Client: A tryptophan on a strand is the most distinctive residue of this binding site. It belongs to a DUF3293 domain-containing protein from a Planctomycetaceae bacterium, and the binder facing it is a minibinder of 72 residues. These are the sequences at the start.

Target: MSRRFARPEPSTRPGDSERLEFRRVSDDRSEQLLEAYRATAYRADVGGTTVELRIGEPADDLSDRTGGQSGIAWAFISAANPGSEQLPQEVNLSRHQSLEAELAGRGFDVFSGWGVPDGDDWEPEVSLLVLGIERDDAVAIGRRFDQVAIVCGRTGGVAELVRCLAEAD
Starting binder: PKKKWEEHHDLAIKAIFNVDDEAELEKLFDEILDDMDKEAAEFIYKWQGYQLAKNPKGIRFLEKLAEFLEKQ

In silico complex, binder last:
Amino acid sequence: MSRRFARPEPSTRPGDSERLEFRRVSDDRSEQLLEAYRATAYRADVGGTTVELRIGEPADDLSDRTGGQSGIAWAFISAANPGSEQLPQEVNLSRHQSLEAELAGRGFDVFSGWGVPDGDDWEPEVSLLVLGIERDDAVAIGRRFDQVAIVCGRTGGVAELVRCLAEAD
Amino acid sequence: PKKKWEEHHDLAIKAIFNVDDEAELEKLFDEILDDMDKEAAEFIYKWQGYQLAKNPKGIRFLEKLAEFLEKQ
Repeated sequence: MSRRFARPEPSTRPGDSERLEFRRVSDDRSEQLLEAYRATAYRADVGGTTVELRIGEPADDLSDRTGGQSGIAWAFISAANPGSEQLPQEVNLSRHQSLEAELAGRGFDVFSGWGVPDGDDWEPEVSLLVLGIERDDAVAIGRRFDQVAIVCGRTGGVAELVRCLAEAD
Repeated sequence: PKKKWEEHHDLAIKAIFNVDDEAELEKLFDEILDDMDKEAAEFIYKWQGYQLAKNPKGIRFLEKLAEFLEKQ
């Protein structure tokens, strides 16, 4: 499938109807991204056991790893592919190392993670599972790393997709 | 459902976390590789190499994966 956009005419400006059509296309793009995030397994190594998180589902595996305690805030954050645009793995790993260093510097419990799309047309995405981080702090970090969205929750609760960046016009 | 590369990666992570004896760890890695296929080994090497490389035991598993891939 081609990823190349048609070259726009430089002298053309959108009118009101063209802006409505552009917004409709942007809404469809956002819906496709949300569906892709939901069709992803978010996994992390916690003490030699892989836990799995899925948007809209309870985080039971993670709750078991925290001694059954409920209410512990957590986030699953990637620094890879800012703006949901694929970058070379080396660049994504450098960004990942920066995210890891920041979280460790703040004293959070941080675990190696990866996002695995259900289909075969997307590659795994290097990520981190963070325990004890409140949603607003996690969103601020995701925004700083230009992430469209992250996954948040509390142990005993449901994993939620949380937007970090504002939708493009 | 987990993909095949994930199942093998999970076994390696479990071994790395739980086993301190070098000879026992080598045996477990060999058992994991006995059931490995080329596609799964390539995925683990490419996408989990950074995580595995943080730990000397993980580096050893990566060495065995590279040897496996060279023989394919």

Client: Which parts meet, and how is a change judged?

Consultant: The tryptophan is the target's Trp114. Around it lie strand residues such as Arg43, Asp45, Val116 and Pro117, the loop glycines Gly47 and Gly48, a second loop with Glu123 and Pro124, and a helix running from Gln89 to Glu100. The binder covers this with its N-terminal loop, helix 1 and helix 3. Both the structures and the changes in binding come from a structure prediction model, not from lab measurements, so whether any design really binds is unknown. Each step is compared with the incumbent, the best design so far.

Client: The first step is Lys3Arg/Glu6Ser/Lys46Arg. What do those residues do beforehand?

Consultant: Binder Lys3 lies against target Val116, and its side chain hydrogen-bonds to the backbone of Pro117 and Gly119. Binder Glu6 forms a salt bridge with target Arg43 and also touches Val116. Lys46, on helix 3, uses its own backbone to hydrogen-bond target Gln89. With all three changed, predicted affinity is far lower, and the starting design remains the incumbent. The model no longer places the binder reliably, so there are no new contacts to read. Serine has no charge to offer Arg43, which probably hurts, but the three mutations can't be separated.

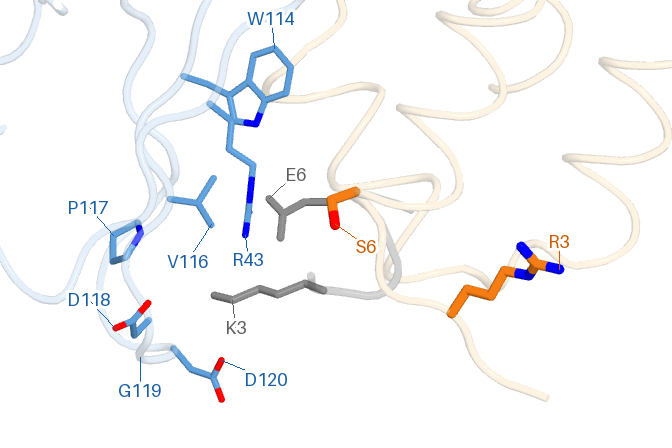
Lys3Arg and Glu6Ser laid onto the earlier design's pose, old side chains gray and new ones orange, near target Arg43, Trp114, Val116 and Pro117 through Asp120 in blue. Here and below, any dashes link polar atoms that lie close in one sampled model; the text counts only contacts that most of the models share.

Client: Next comes Pro1Ser/Asp10Gln/Phe17Tyr. Does the interface tolerate it?

Consultant: Pro1 only grazes target Arg43. On helix 1, Asp10 hydrogen-bonds to target Thr50, and Phe17 rests on Gly47 and Gly48. Predicted affinity is lower, and the incumbent stays. Tyr17 still covers the glycines, but Gln10 touches Thr50 without the hydrogen bond, and Ser1 makes no steady contact. Nearby, Lys3 loses its bond to the backbone of Pro117. The lost polar contacts may explain the drop, though no single mutation can be blamed.

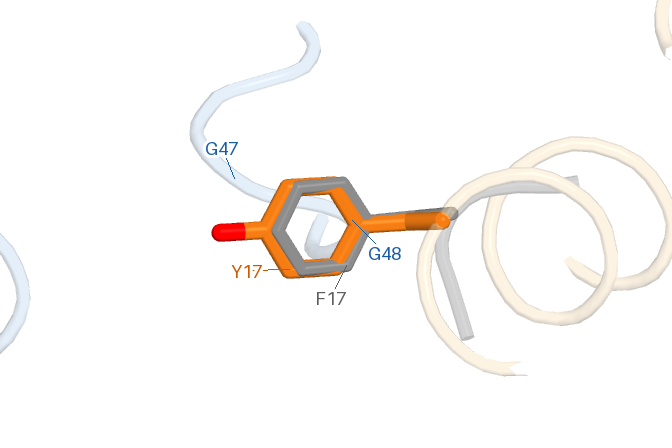
Phe17Tyr beside target Gly47 and Gly48.

Client: What about Trp5Leu/Phe17Met/Gln51Phe?

Consultant: Binder Trp5 sits against target Val116 and Pro124, Phe17 against the two glycines, and Gln51, on helix 3, against Ser112. The result is a far lower predicted affinity, so nothing carries forward. The model finds no dependable arrangement for this variant. One plausible factor is that leucine offers much less surface than tryptophan, but the contacts can't confirm it.

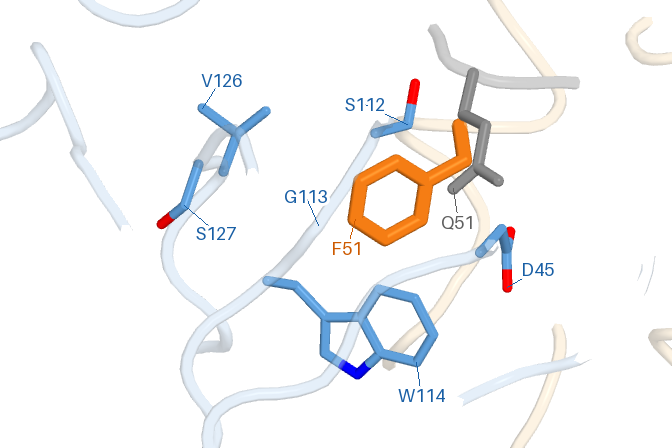
Gln51Phe near target Asp45, Ser112, Gly113, Trp114, Val126 and Ser127.

Client: And Pro1Ala/Phe43Leu/Lys54Arg?

Consultant: Phe43, on helix 3, packs against target Pro124, while Lys54 pairs its charge with target Glu100. Pro1 is again at the fringe, by Arg43. Predicted affinity comes out lower, and the incumbent holds. Arg54 keeps the salt bridge, as its positive charge allows, and Ala1 still grazes Arg43. Leu43, however, has no steady contact, and the neighboring Tyr50 loses its hydrogen bond to Glu100. Those losses are the likeliest reason, even though Lys46 gains a salt bridge with target Glu123.

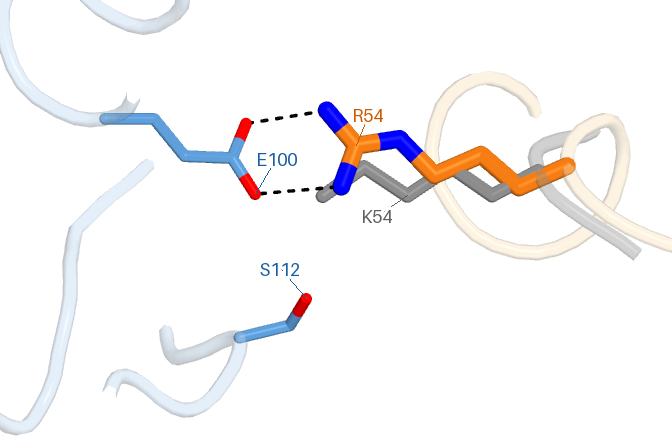
Lys54Arg beside target Glu100 and Ser112.

Client: Then there is Asp10Tyr/Ile13Met/Phe17Leu, all on helix 1.

Consultant: In the incumbent, Asp10 bonds to target Thr50, Ile13 nestles against Asp45 and Gly48, and Phe17 covers Gly47 and Gly48. Changing all three makes predicted affinity far lower; the incumbent is unchanged. The binder's placement becomes uncertain, so the contacts don't show which mutation matters most. Tyr10 does remove a negative charge and add considerable bulk, which may contribute.

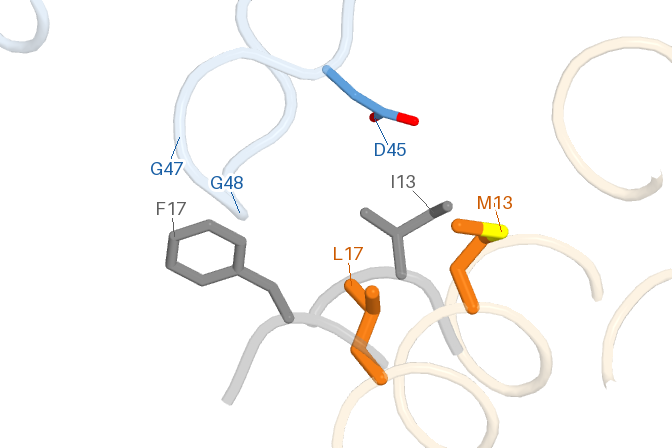
Ile13Met and Phe17Leu near target Asp45, Gly47 and Gly48.

Client: Phe17Leu appears again, now as Phe17Leu/Lys46Phe/Gln48Thr. How does that fare?

Consultant: Here Phe17 touches the glycines, Lys46 bonds through its backbone to target Gln89, and Gln48 lies on Trp114. Again predicted affinity is far lower, and the mutations are dropped. No trustworthy pose emerges. Threonine is smaller than glutamine and may cover Trp114 less well, but that is only an inference.

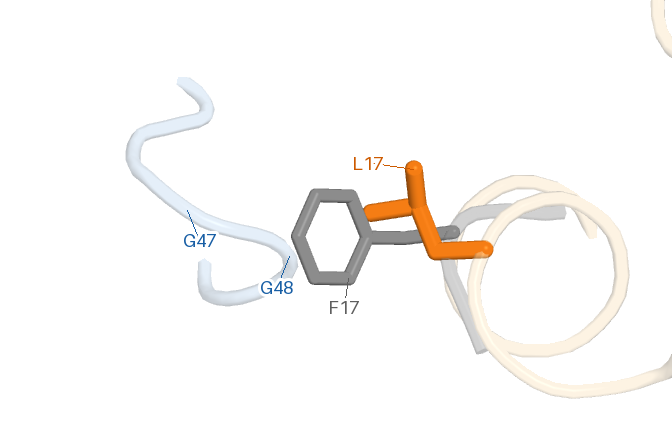
Phe17Leu beside target Gly47 and Gly48.

Client: What happens with Lys2Gln/Trp5Val/Lys46Gln?

Consultant: Lys2 leans on target Arg43, Trp5 on Val116 and Pro124, and Lys46 has its backbone bond to Gln89. Far lower predicted affinity follows, leaving the incumbent in place. The model can't settle where this binder sits. Valine, like leucine earlier, is far smaller than the tryptophan it replaces, so lost nonpolar surface is a reasonable suspect.

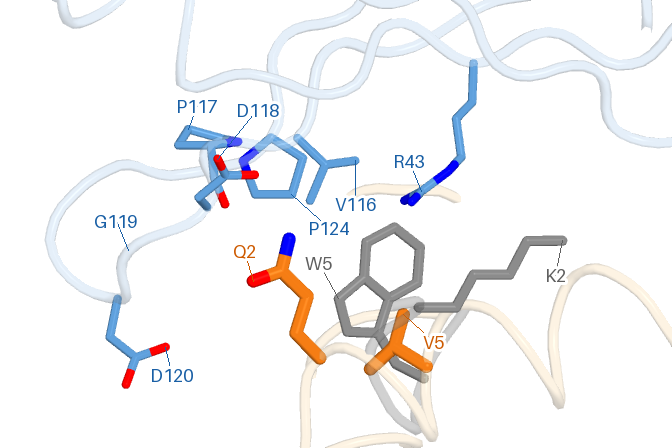
Lys2Gln and Trp5Val laid onto the earlier design's pose, near target Arg43, Val116 through Asp120, and Pro124.

Client: And Lys3Arg/Trp47Tyr/Tyr50Ser?

Consultant: Lys3 has its contacts with target Val116, Pro117 and Gly119. On helix 3, Trp47 spans Gln89, Glu123 and Pro124, while Tyr50 packs among Leu93, His96 and Gln97 and hydrogen-bonds to Glu100. The variant's predicted affinity is far lower, and the incumbent survives. Its pose is too uncertain to interpret. Serine lacks tyrosine's aromatic ring, so it can't fill the same space on the target helix; that probably costs something.

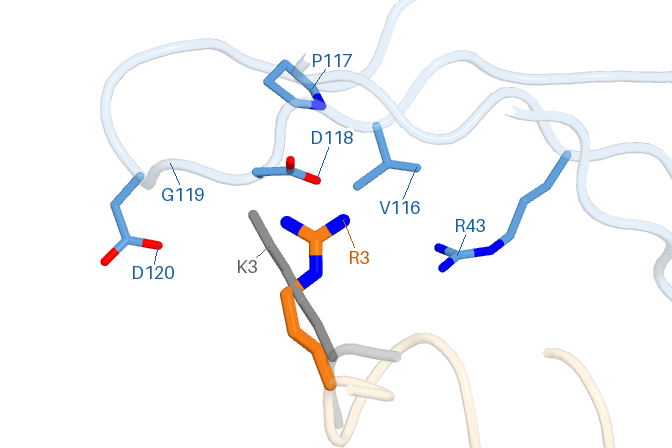
Lys3Arg laid onto the earlier design's pose, near target Arg43 and Val116 through Asp120.

Client: Consider Glu6Gln/His9Asp/Lys46Ser.

Consultant: Glu6 holds target Arg43 by a salt bridge, His9 lies on Trp114, and Lys46 reaches Gln89 through its backbone. Predicted affinity is far lower, so the incumbent stands. Once more the model offers no reliable placement. Glutamine is neutral and can't keep the salt bridge, which fits the earlier result with serine, though each time other mutations are present.

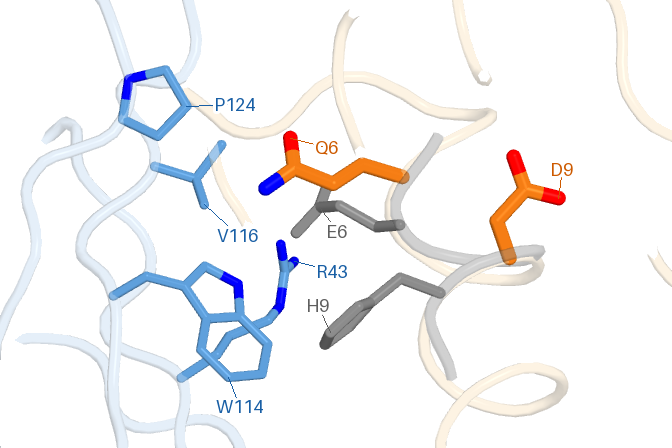
Glu6Gln and His9Asp laid onto the earlier design's pose, near target Arg43, Trp114, Val116 and Pro124.

Client: The next step is Pro1Arg/Lys2Leu/Phe17His. Is it any different?

Consultant: Pro1 and Lys2 both lie near target Arg43, lightly in the case of Pro1, and Phe17 covers Gly47 and Gly48. This time predicted affinity is higher, and the variant becomes the incumbent with all three mutations. His17 stays on the glycines and adds a hydrogen bond to target Asp45. Arg1 makes no steady contact, and Leu2 only grazes Arg43. Elsewhere, Ile13 reaches Trp114, and Gln51 hydrogen-bonds to Ser112 and touches Val126. Histidine's polarity beside an acidic residue may help, but the gain belongs to the set.

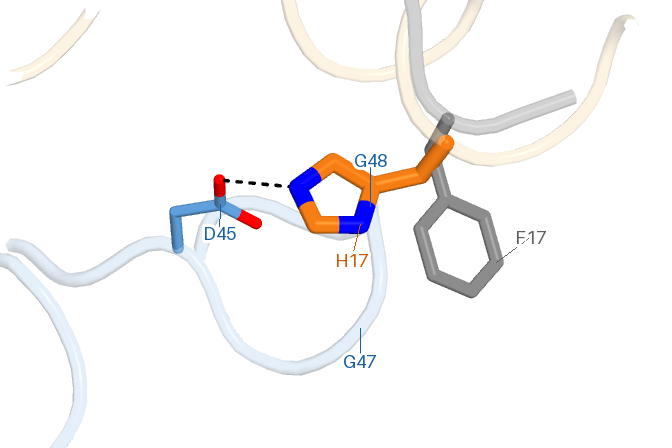
Phe17His near target Asp45, Gly47 and Gly48.

Client: On that new background, what does Phe43Met/Tyr50Met/Gln51Pro do?

Consultant: Phe43 packs on target Pro124, Tyr50 holds the helix from Leu93 to Glu100, and Gln51 bonds to Ser112 and the backbone of Gly113. Predicted affinity is far lower, and the incumbent is kept. Met43 still meets Pro124, but Met50 only brushes His96 and Val126, and Pro51 has contacts with Ser112 and Trp114 without any hydrogen bond. Methionine has neither a ring nor a hydroxyl, so the loss at position 50 is a likely contributor.

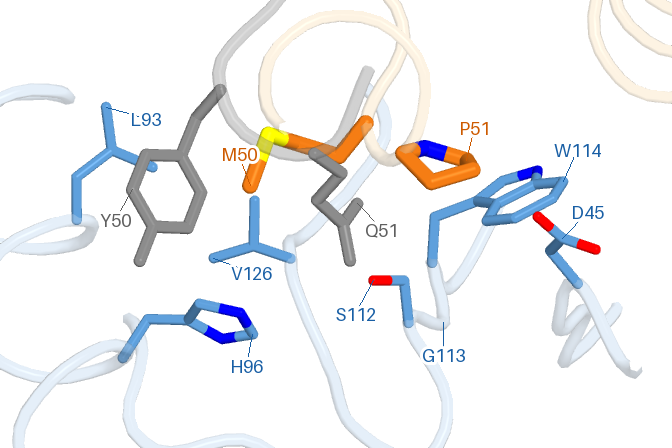
Tyr50Met and Gln51Pro near target Asp45, Leu93, His96, Ser112, Gly113, Trp114 and Val126.

Client: How about Asp35Lys/Trp47Tyr/Gln48Phe?

Consultant: Asp35, on helix 2, has no steady target contact. Trp47 covers target Gln89, Glu123 and Pro124, and Gln48 lies on Trp114. Predicted affinity is lower, and the incumbent remains. Tyr47 keeps its partners and gains a hydrogen bond to Glu123, while Phe48 covers both Trp114 and Pro124. Yet Glu6 loses its salt bridge with Arg43, and Gln51 its bond to Ser112. Those polar losses plausibly outweigh the local gains.

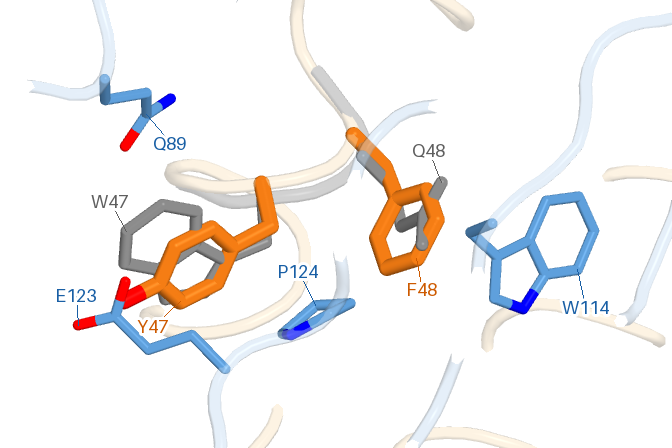
Trp47Tyr and Gln48Phe near target Gln89, Trp114, Glu123 and Pro124.

Client: And Leu2Ile/Trp5Leu/Lys46Asn?

Consultant: Leu2 just grazes target Arg43, Trp5 packs on Val116 and Pro124, and Lys46 has its backbone bond to Gln89. Far lower predicted affinity is the outcome; none of the three is carried on. The model loses confidence in the pose. Leu2Ile is a small change, so the smaller residue at position 5 looks the more likely problem, without proof.

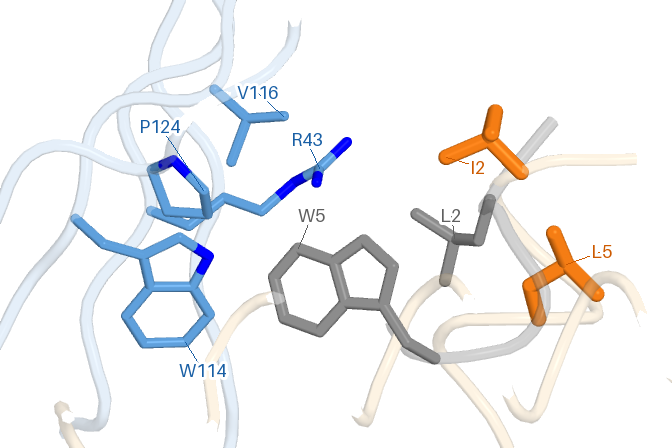
Leu2Ile and Trp5Leu near target Arg43, Trp114, Val116 and Pro124.

Client: What of Phe43Tyr/Lys46Arg/Tyr50Met?

Consultant: Phe43 meets target Pro124, Lys46 bonds to Gln89 through its backbone, and Tyr50 packs on the target helix and bonds to Glu100. Predicted affinity is far lower, with the incumbent untouched. There is no dependable pose to examine. Losing the tyrosine at position 50 again fits the drop, but the step doesn't isolate it.

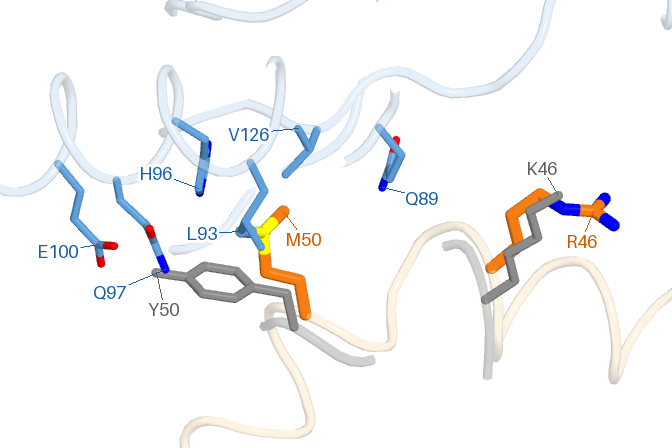
Lys46Arg and Tyr50Met near target Gln89, Leu93, His96, Gln97, Glu100 and Val126.

Client: Next is Glu39Lys/Phe43Ile/Trp47Tyr, all on helix 3.

Consultant: Glu39 has no steady contact, Phe43 packs on target Pro124, and Trp47 covers Gln89, Glu123 and Pro124. Predicted affinity is higher, so this variant replaces the incumbent. Ile43 and Tyr47 keep their predecessors' partners, and Lys39 grazes Asp120. In the N-terminal loop, Leu2 now packs on Arg43, and Lys3 regains Val116 and the backbone of Pro117. Lys46 gives up its backbone bond to Gln89. A positive charge near acidic Asp120 may help slightly, but the contacts don't settle which mutation matters.

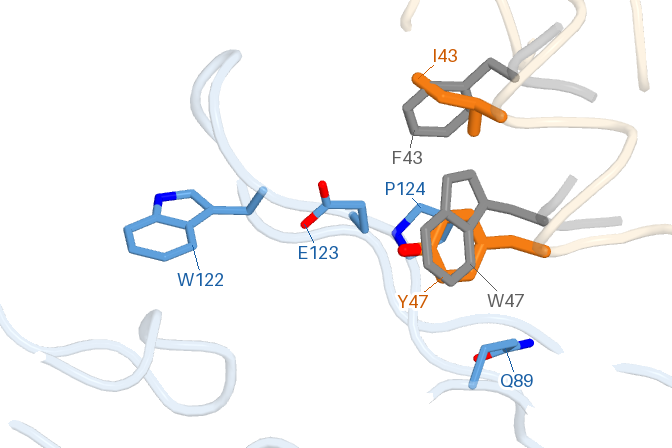
Phe43Ile and Trp47Tyr near target Gln89, Trp122, Glu123 and Pro124.

Client: Which design stands at the end?

Consultant: The last one is the best overall, and its predicted affinity is far higher than the starting design's. It carries Pro1Arg/Lys2Leu/Phe17His and Glu39Lys/Phe43Ile/Trp47Tyr.

Final binder: RLKKWEEHHDLAIKAIHNVDDEAELEKLFDEILDDMDKKAAEIIYKYQGYQLAKNPKGIRFLEKLAEFLEKQ

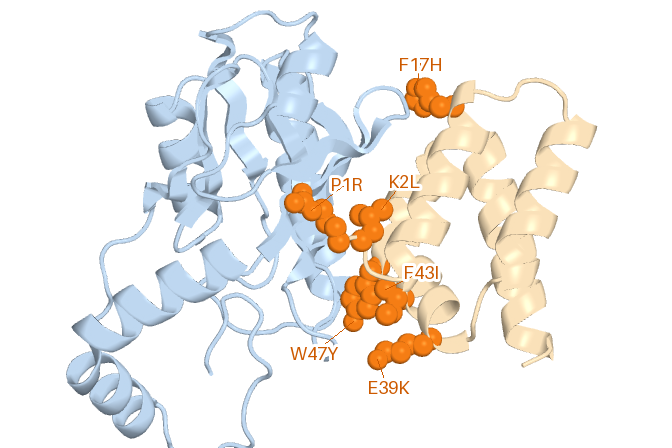
The whole final complex, target in pale blue and binder in pale orange, with the side chains that differ from the start as orange spheres.

Client: So what does this target want from a binder?

Consultant: The predictions favor a broad nonpolar surface edged with well-placed polar groups. At position 5, tryptophan covers target Trp114, Val116 and Pro124; every step with a smaller residue there fares far worse. Position 50 favors tyrosine, for the target helix and Glu100, and serine and methionine both accompany large drops. Position 6 favors glutamate to pair with Arg43, and position 3 favors lysine, since even arginine appears only in failing sets.

Position 17, over the glycines, does best as histidine; tyrosine, leucine and methionine all come with losses. Aspartate at 10 and glutamine at 51 supply hydrogen bonds that their replacements don't show. Position 43 wants a nonpolar side chain that stays on Pro124, as isoleucine does, and 47 accepts tyrosine, although that mutation also occurs in two losing steps. Lysine at 54 matches Glu100, and arginine keeps that bridge.

What to avoid is shrinking the aromatics at 5 and 50 or neutralizing Glu6. Replacing Lys46 also looks risky, though its contact is through the backbone and the reason is unclear. Because mutations always arrive in groups, these are leanings, not proofs.